# Editing a minibinder against a Planctomycetales antibiotic biosynthesis monooxygenase

The starting design was a 94-residue minibinder that laid its first strand alongside a strand of the target, an antibiotic biosynthesis monooxygenase from Planctomycetales.

Target sequence: MSAPTCAVHVVFVVKPESVGPFHEAVVLQAKNSLEKEPWCVQFDVCTSPDDPTRFMLYETYDDRAAFDKHRETQHLADFNATITDWVVSRDVTIWDIAPAS

Starting design: GERLDFENMSLKEKIELKDRFEKELTKFLKEEFPDEELRAFVHKENVNNEKFLIVDIADIRKLPVAMKGIKAETVDEFIEKGKEFIKEWKKARQ

Predicted structure:
Amino acid sequence: MSAPTCAVHVVFVVKPESVGPFHEAVVLQAKNSLEKEPWCVQFDVCTSPDDPTRFMLYETYDDRAAFDKHRETQHLADFNATITDWVVSRDVTIWDIAPAS
Amino acid sequence: GERLDFENMSLKEKIELKDRFEKELTKFLKEEFPDEELRAFVHKENVNNEKFLIVDIADIRKLPVAMKGIKAETVDEFIEKGKEFIKEWKKARQ
């Protein structure tokens, strides 16, 4: 079993009134990715102690092609549709995981 | 025109501008597709330092049926490009 080589960092900012339902939706999305995508190794949902409207996701995948497969899943499409009205901004950065030396 | 500087706006200002864009573009969608239940949604997307505003055209279930990333320097330019996207999408569906 190989170590993941692709990391994805996502920051969402949502409307204040949408914090609760967004939190529920993104936790479900994390669960779906971990359960339904063998190539998804890690999917952490993080909240900001200083700003309840901000959520950070830390995700790792086998490689970049695995992340591309993640983007094609039905459960992600369902998540994106669910949150469409709630999201003010989404910042996505994609990283190569440096090998342990 | 009014400068579009979404990154440096407060959360309140971002939400007000988002609502304004969505209202304007949804009004245009109703004019172009009077027999359909379509809405526009707008949010900021930043992917590896590529910054743009996303326009989502969505049906009544909030399912995005089309989307486009738009870069614009003014509010009027964004609205014009959003309307252009809607017209291009209408043409592509024919």

Binder K44, N46 and N48 formed backbone hydrogen bonds along target V88, R90 and V92. The binder's first helix covered target V88 and K15, while binder F41, L63 and P64 met the target helix bearing A81, T84 and D85. All structures and effects came from a model's assessment of the interface, and none was measured.

## K23->E and K62->G

Together, K23->E and K62->G were predicted to leave binding unchanged. Helix position 23 had no steady target contact in either form. Loop residue K62 gave up its salt bridge to target D85, which suggested that this pairing was dispensable. The starting design remained the current lead.

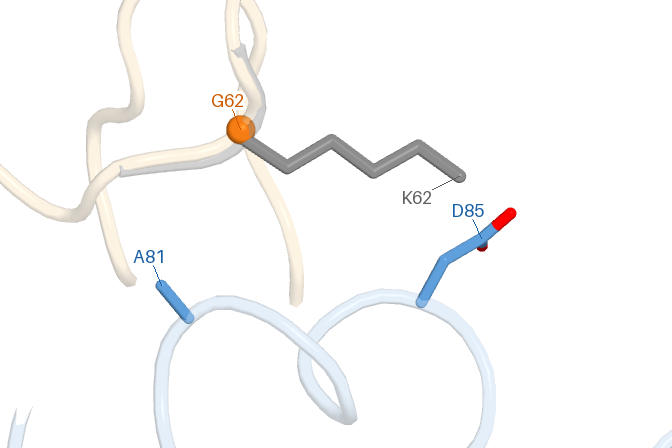
K62->G beside target A81 and D85, with the old side chain gray, the new orange and target residues blue. These views use one predicted model apiece and draw its polar contacts as dashes; a bond that most other predictions lack is treated as absent in the text.

## F6->Y, I15->A and L63->A

With F6->Y, I15->A and L63->A, the design was far less likely to bind, by the model, and was dropped. F6 had rested against target V88, I15 against K15 and V88, and L63 against A81. The alanines may have removed useful nonpolar surface, but the binder could not be placed reliably, and no edit was isolated.

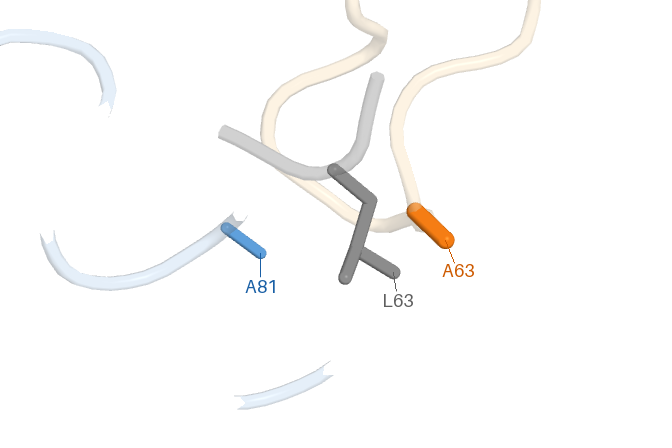
L63->A near target A81, overlaid on the earlier pose.

## F41->R and E45->A

The strand edits F41->R and E45->A were predicted to be tolerated, without gain, and were not kept. Arginine preserved the ring's packing against target T84 and D85, adding a salt bridge to D85 and a hydrogen bond to the A81 backbone. Alanine lost the salt bridge to target R90. The effects may have cancelled, or both been small.

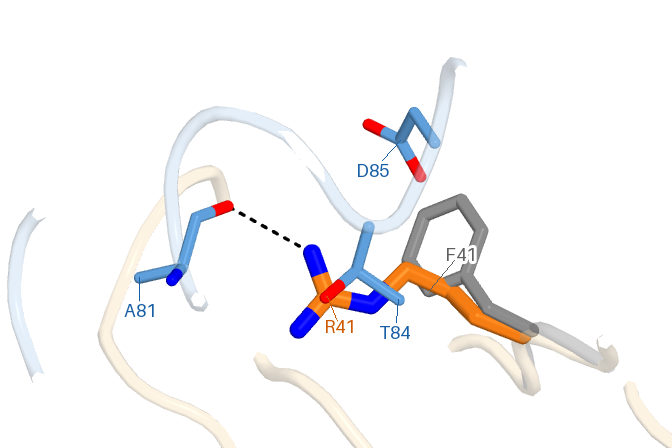
F41->R with target A81, T84 and D85.

## A58->V

A58->V was expected to enhance affinity, and this design became the current lead. In the second strand, alanine had made no steady target contact, whereas valine just reached target T84. Branched valine suits strands and may have steadied this one. Binder K62 lost its salt bridge to target D85.

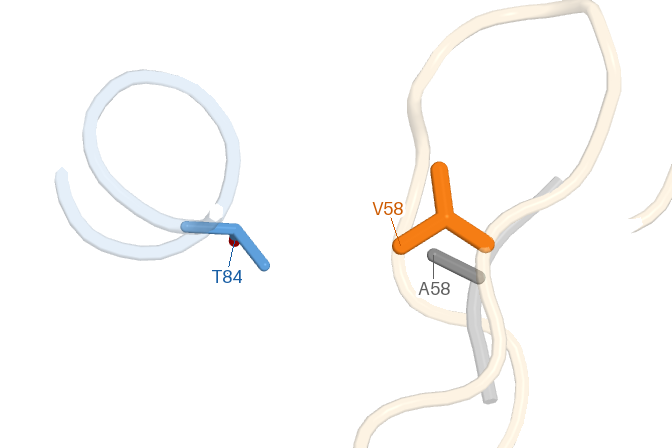
A58->V next to target T84.

## F41->G

F41->G was computed to be strongly unfavorable and was set aside. The ring had lain against target T84 and D85, while glycine only grazed T84. Binder H43, K44 and E45 also lost contacts, so removing the ring may have unsettled the pairing strand in this design.

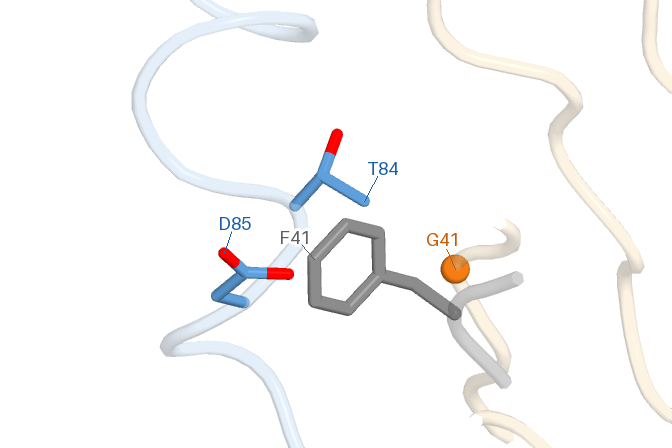
F41->G facing target T84 and D85.

## H43->L

Predicted binding held level with H43->L, leaving the current lead in place. Histidine had contacted target V87 and V88 from the first strand, and leucine met T84, V87 and R90. Elsewhere, new hydrogen bonds to target T84 may have balanced lost contacts with R90 and D91.

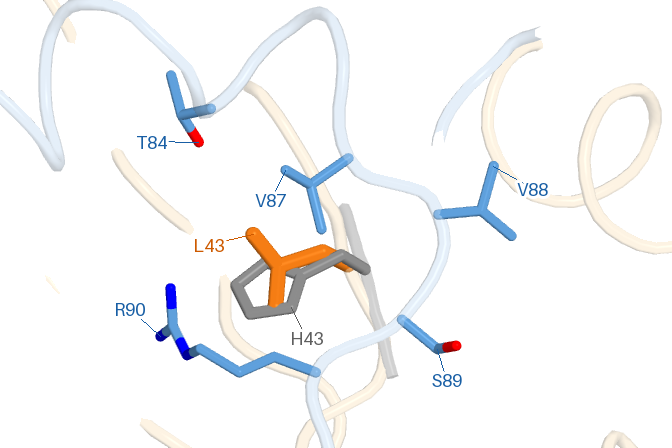
H43->L among target T84, V87, V88 and R90.

## N46->Y

N46->Y was predicted to diminish binding and was discarded. Tyrosine kept the backbone pairing with target R90 and V92, but target D91 lost its hydrogen bond from this position and its salt bridge with binder K44. The bulky ring may have fitted poorly beside that aspartate, although the contacts did not settle the cause.

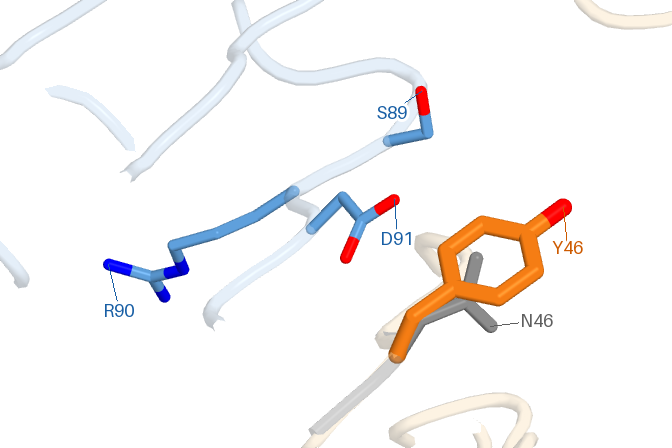
N46->Y alongside target S89, R90 and D91.

## N48->G and V58->T

Combining N48->G with V58->T was expected to reduce affinity, so neither was retained. In the loop, glycine held the backbone bond to target V92 but lost asparagine's hydrogen bond to the I94 backbone. Threonine, like valine, only brushed target T84. The lost bond, a looser loop or added polarity at position 58 could each have contributed.

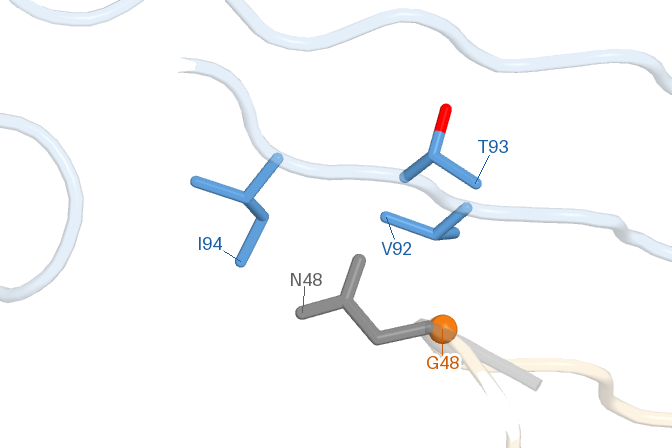
N48->G near target V92, T93 and I94.

## H43->W and N46->I

The design with H43->W and N46->I was about as likely to bind as the current lead, by the model, and did not replace it. Tryptophan kept histidine's contacts with target V87 and V88. Isoleucine maintained the strand pairing, and target D91 lost the same polar contacts as with tyrosine. Those losses alone therefore seemed insufficient to explain the tyrosine result.

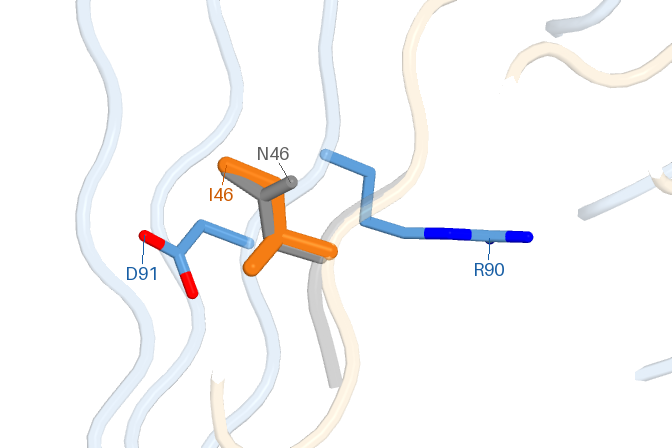
N46->I beside target R90 and D91.

## K18->R

K18->R was predicted to be severely damaging and was not adopted. From the first helix, lysine had leaned on target K15 and hydrogen-bonded to the V87 backbone. With arginine, the binder's placement became uncertain. Since the charge was conserved, the broader guanidinium group probably suited this site less well than lysine's compact tip.

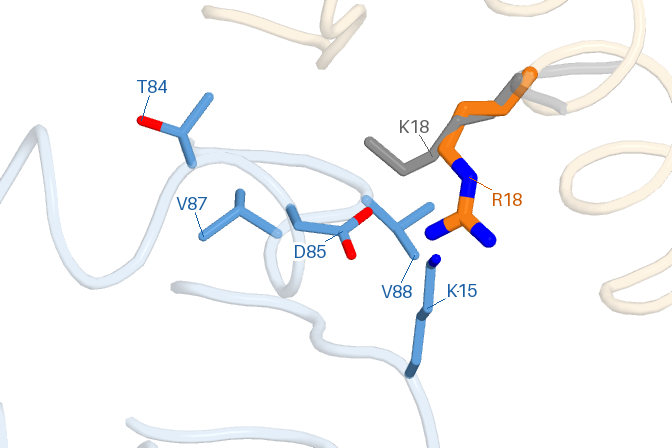
K18->R overlaid on the earlier pose, near target K15, T84 and V87.

## F6->H and E45->Q

F6->H with E45->Q was computed to be neutral, and the current lead stood. Histidine lost the loop's contact with target V88, and glutamine exchanged a salt bridge and packing with target R90 for a glancing touch. Neither original interaction appeared essential.

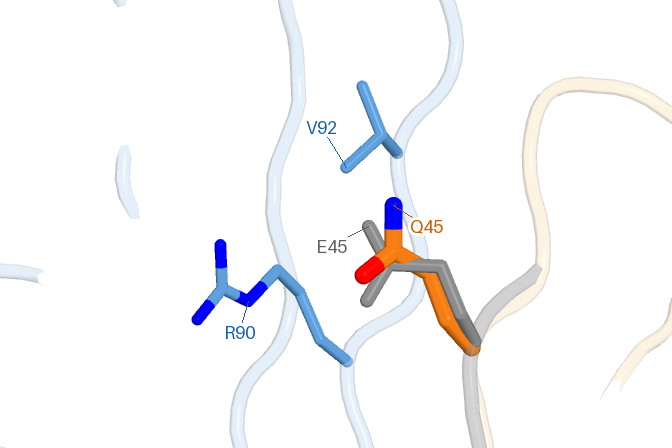
E45->Q with target R90 and V92.

## E22->D and V42->Q

After E22->D and V42->Q, expected affinity fell sharply, and both edits were dropped. Helix residue E22 had sat near the like-charged target D85, and strand residue V42 had only skimmed target V87. These sparse contacts did not explain the loss, and no dependable pose emerged. Disturbed packing within the binder was one possibility.

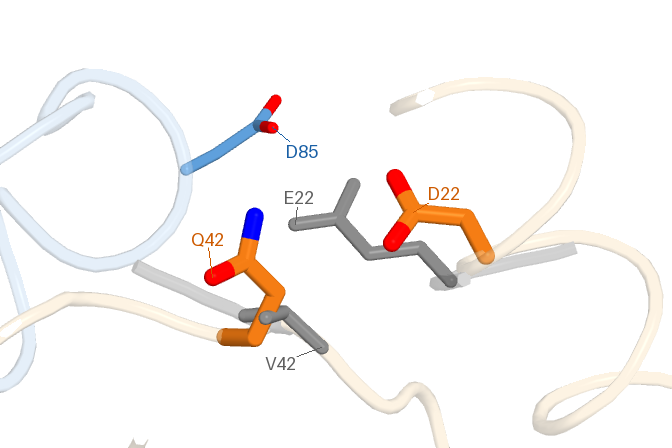
E22->D and V42->Q overlaid on the earlier pose, with target D85.

## K18->R, K44->I and N46->E

K18->R, K44->I and N46->E made the design far less likely to bind, by the model, and were rejected. The new contacts could not be assigned with confidence. K18->R had been damaging alone and may have sufficed. The other edits removed a positive partner of target D91 and introduced a potentially repulsive acid.

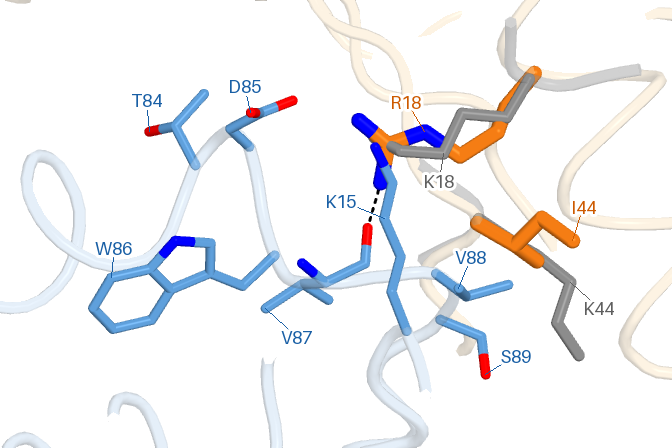
K18->R and K44->I with target K15 and T84 through S89.

## L11->Y, E45->Q and P64->L

No clear change in affinity was expected from L11->Y, E45->Q and P64->L, which were not carried forward. On the first helix, tyrosine left target V88, reached V13 and hydrogen-bonded to the V14 backbone. Glutamine lay against target R90 without a salt bridge, and leucine kept proline's contact with target A81. The new contacts brought no net benefit.

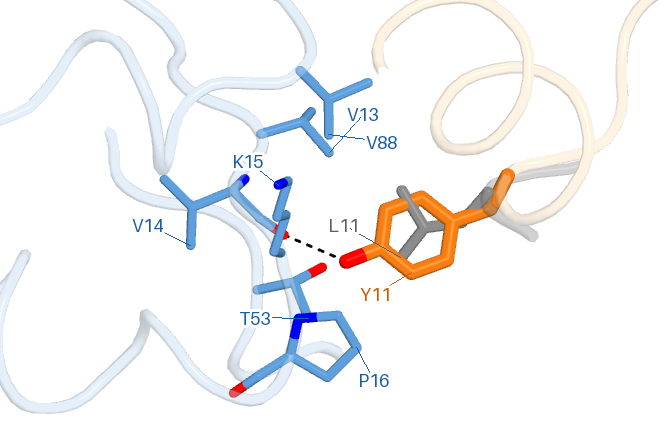
L11->Y among target V13, V14, P16, T53 and V88.

## K14->Q and H43->I

K14->Q and H43->I were predicted to boost binding, and both joined V58 in the current lead. Glutamine loosened the helix's contact with target V88. Isoleucine traded target V88 for T84 and S89 while keeping V87, and binder K18 and D56 gained hydrogen bonds to target T84. Those bonds had also appeared with leucine, without benefit, so isoleucine's strand preference or the glutamine may have made the difference.

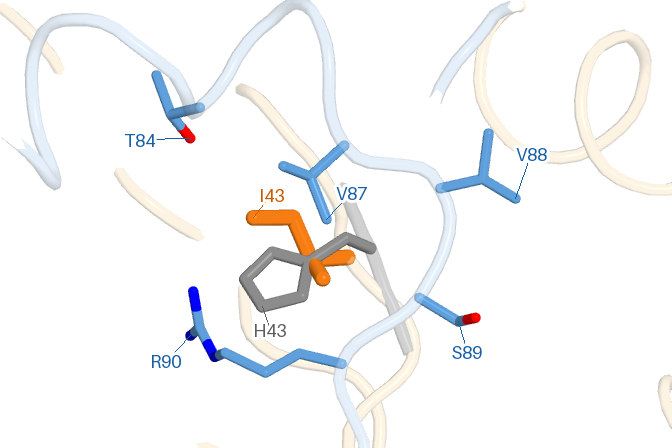
H43->I with target T84 and V87 through R90.

## D19->E

D19->E was predicted to be tolerated but offered no advantage, so aspartate stayed. Both acids formed a salt bridge from the first helix to target K15, suggesting that side-chain length mattered little here.

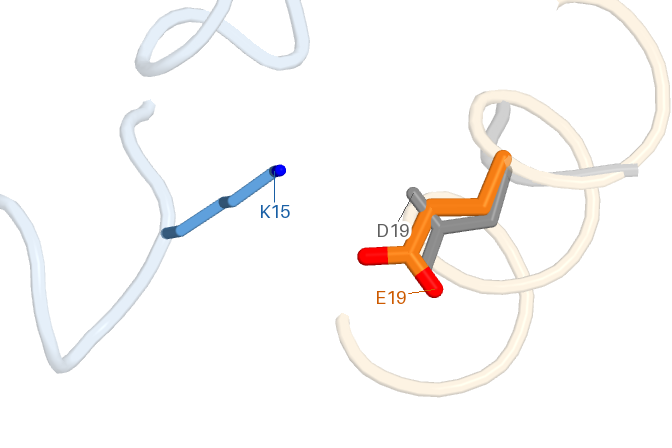
D19->E opposite target K15.

## F41->G, I60->D and W89->L

The combination of F41->G, I60->D and W89->L was computed to be favorable and entered the current lead. Glycine again gave up most of the ring's contact with target T84 and D85. Binder positions 60, in a loop, and 89, in the second helix, had no steady target contact before or after.

Binder Q14 and K18 gained packing against target V88 and V87, respectively. Binder R39 bridged to target D85, but had also done so when F41->G alone was damaging. The reversal probably depended on the accompanying edits or the earlier ones at positions 14 and 43.

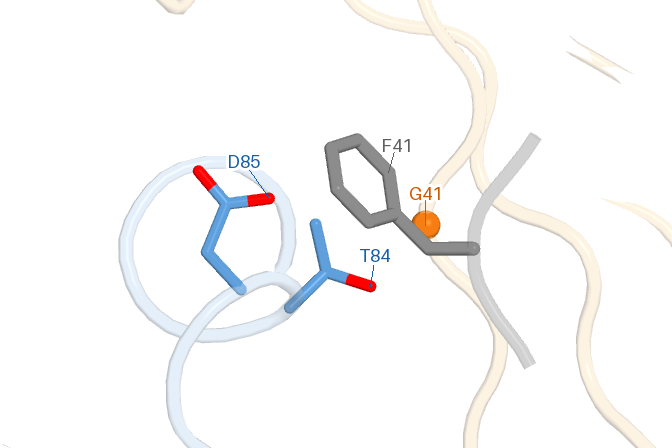
F41->G beside target T84 and D85.

## D5->E

Modelled binding was essentially unchanged by D5->E, which was not kept. Neither acid made steady contact with the target from this loop.

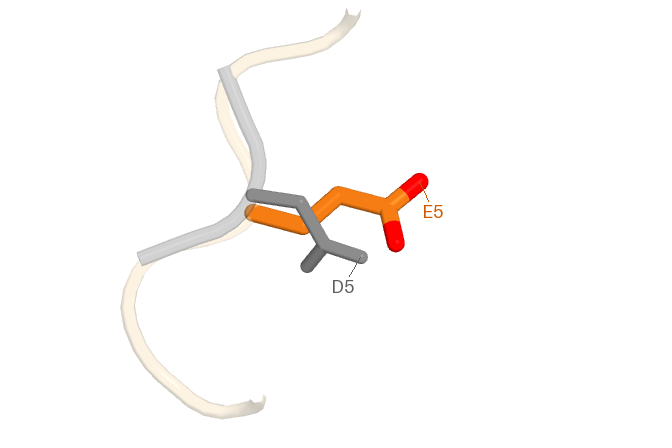
D5->E, with no target residue close enough to draw.

## The resulting design and the target's preferences

The best design carried K14->Q, F41->G, H43->I, A58->V, I60->D and W89->L. By the model, it was far more likely to bind than the start, and its interface was predicted with confidence.

Final design: GERLDFENMSLKEQIELKDRFEKELTKFLKEEFPDEELRAGVIKENVNNEKFLIVDIVDDRKLPVAMKGIKAETVDEFIEKGKEFIKELKKARQ

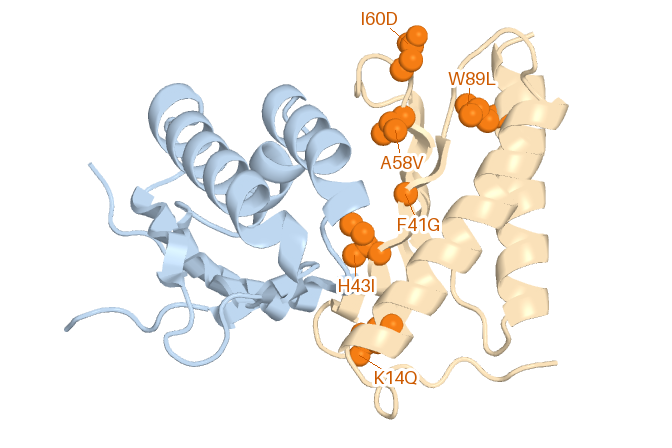
The final complex, with the target pale blue, the binder pale orange and side chains differing from the start as orange spheres.

The predictions favored backbone pairing of binder positions 44, 46 and 48 with target V88, R90 and V92, with asparagine at 48 also reaching target I94. Nonpolar side chains flanked this pairing: binder L11 and I15 on target V88, I43 on target T84 and V87, and V58 and P64 on target A81. The clearest preference was for lysine at 18, which bonded to the backbone of target T84 and V87. Binder D19, R39, E45 and D56 supplied polar partners for target K15, D85, R90 and T84, respectively, although the charge at 45 appeared optional.

The predictions disfavored arginine at 18 and tyrosine at 46. They also disfavored three combinations whose parts were never separated: F6->Y with alanines at 15 and 63, E22->D with V42->Q, and N48->G with V58->T. Glycine at 41 was favored only alongside other edits.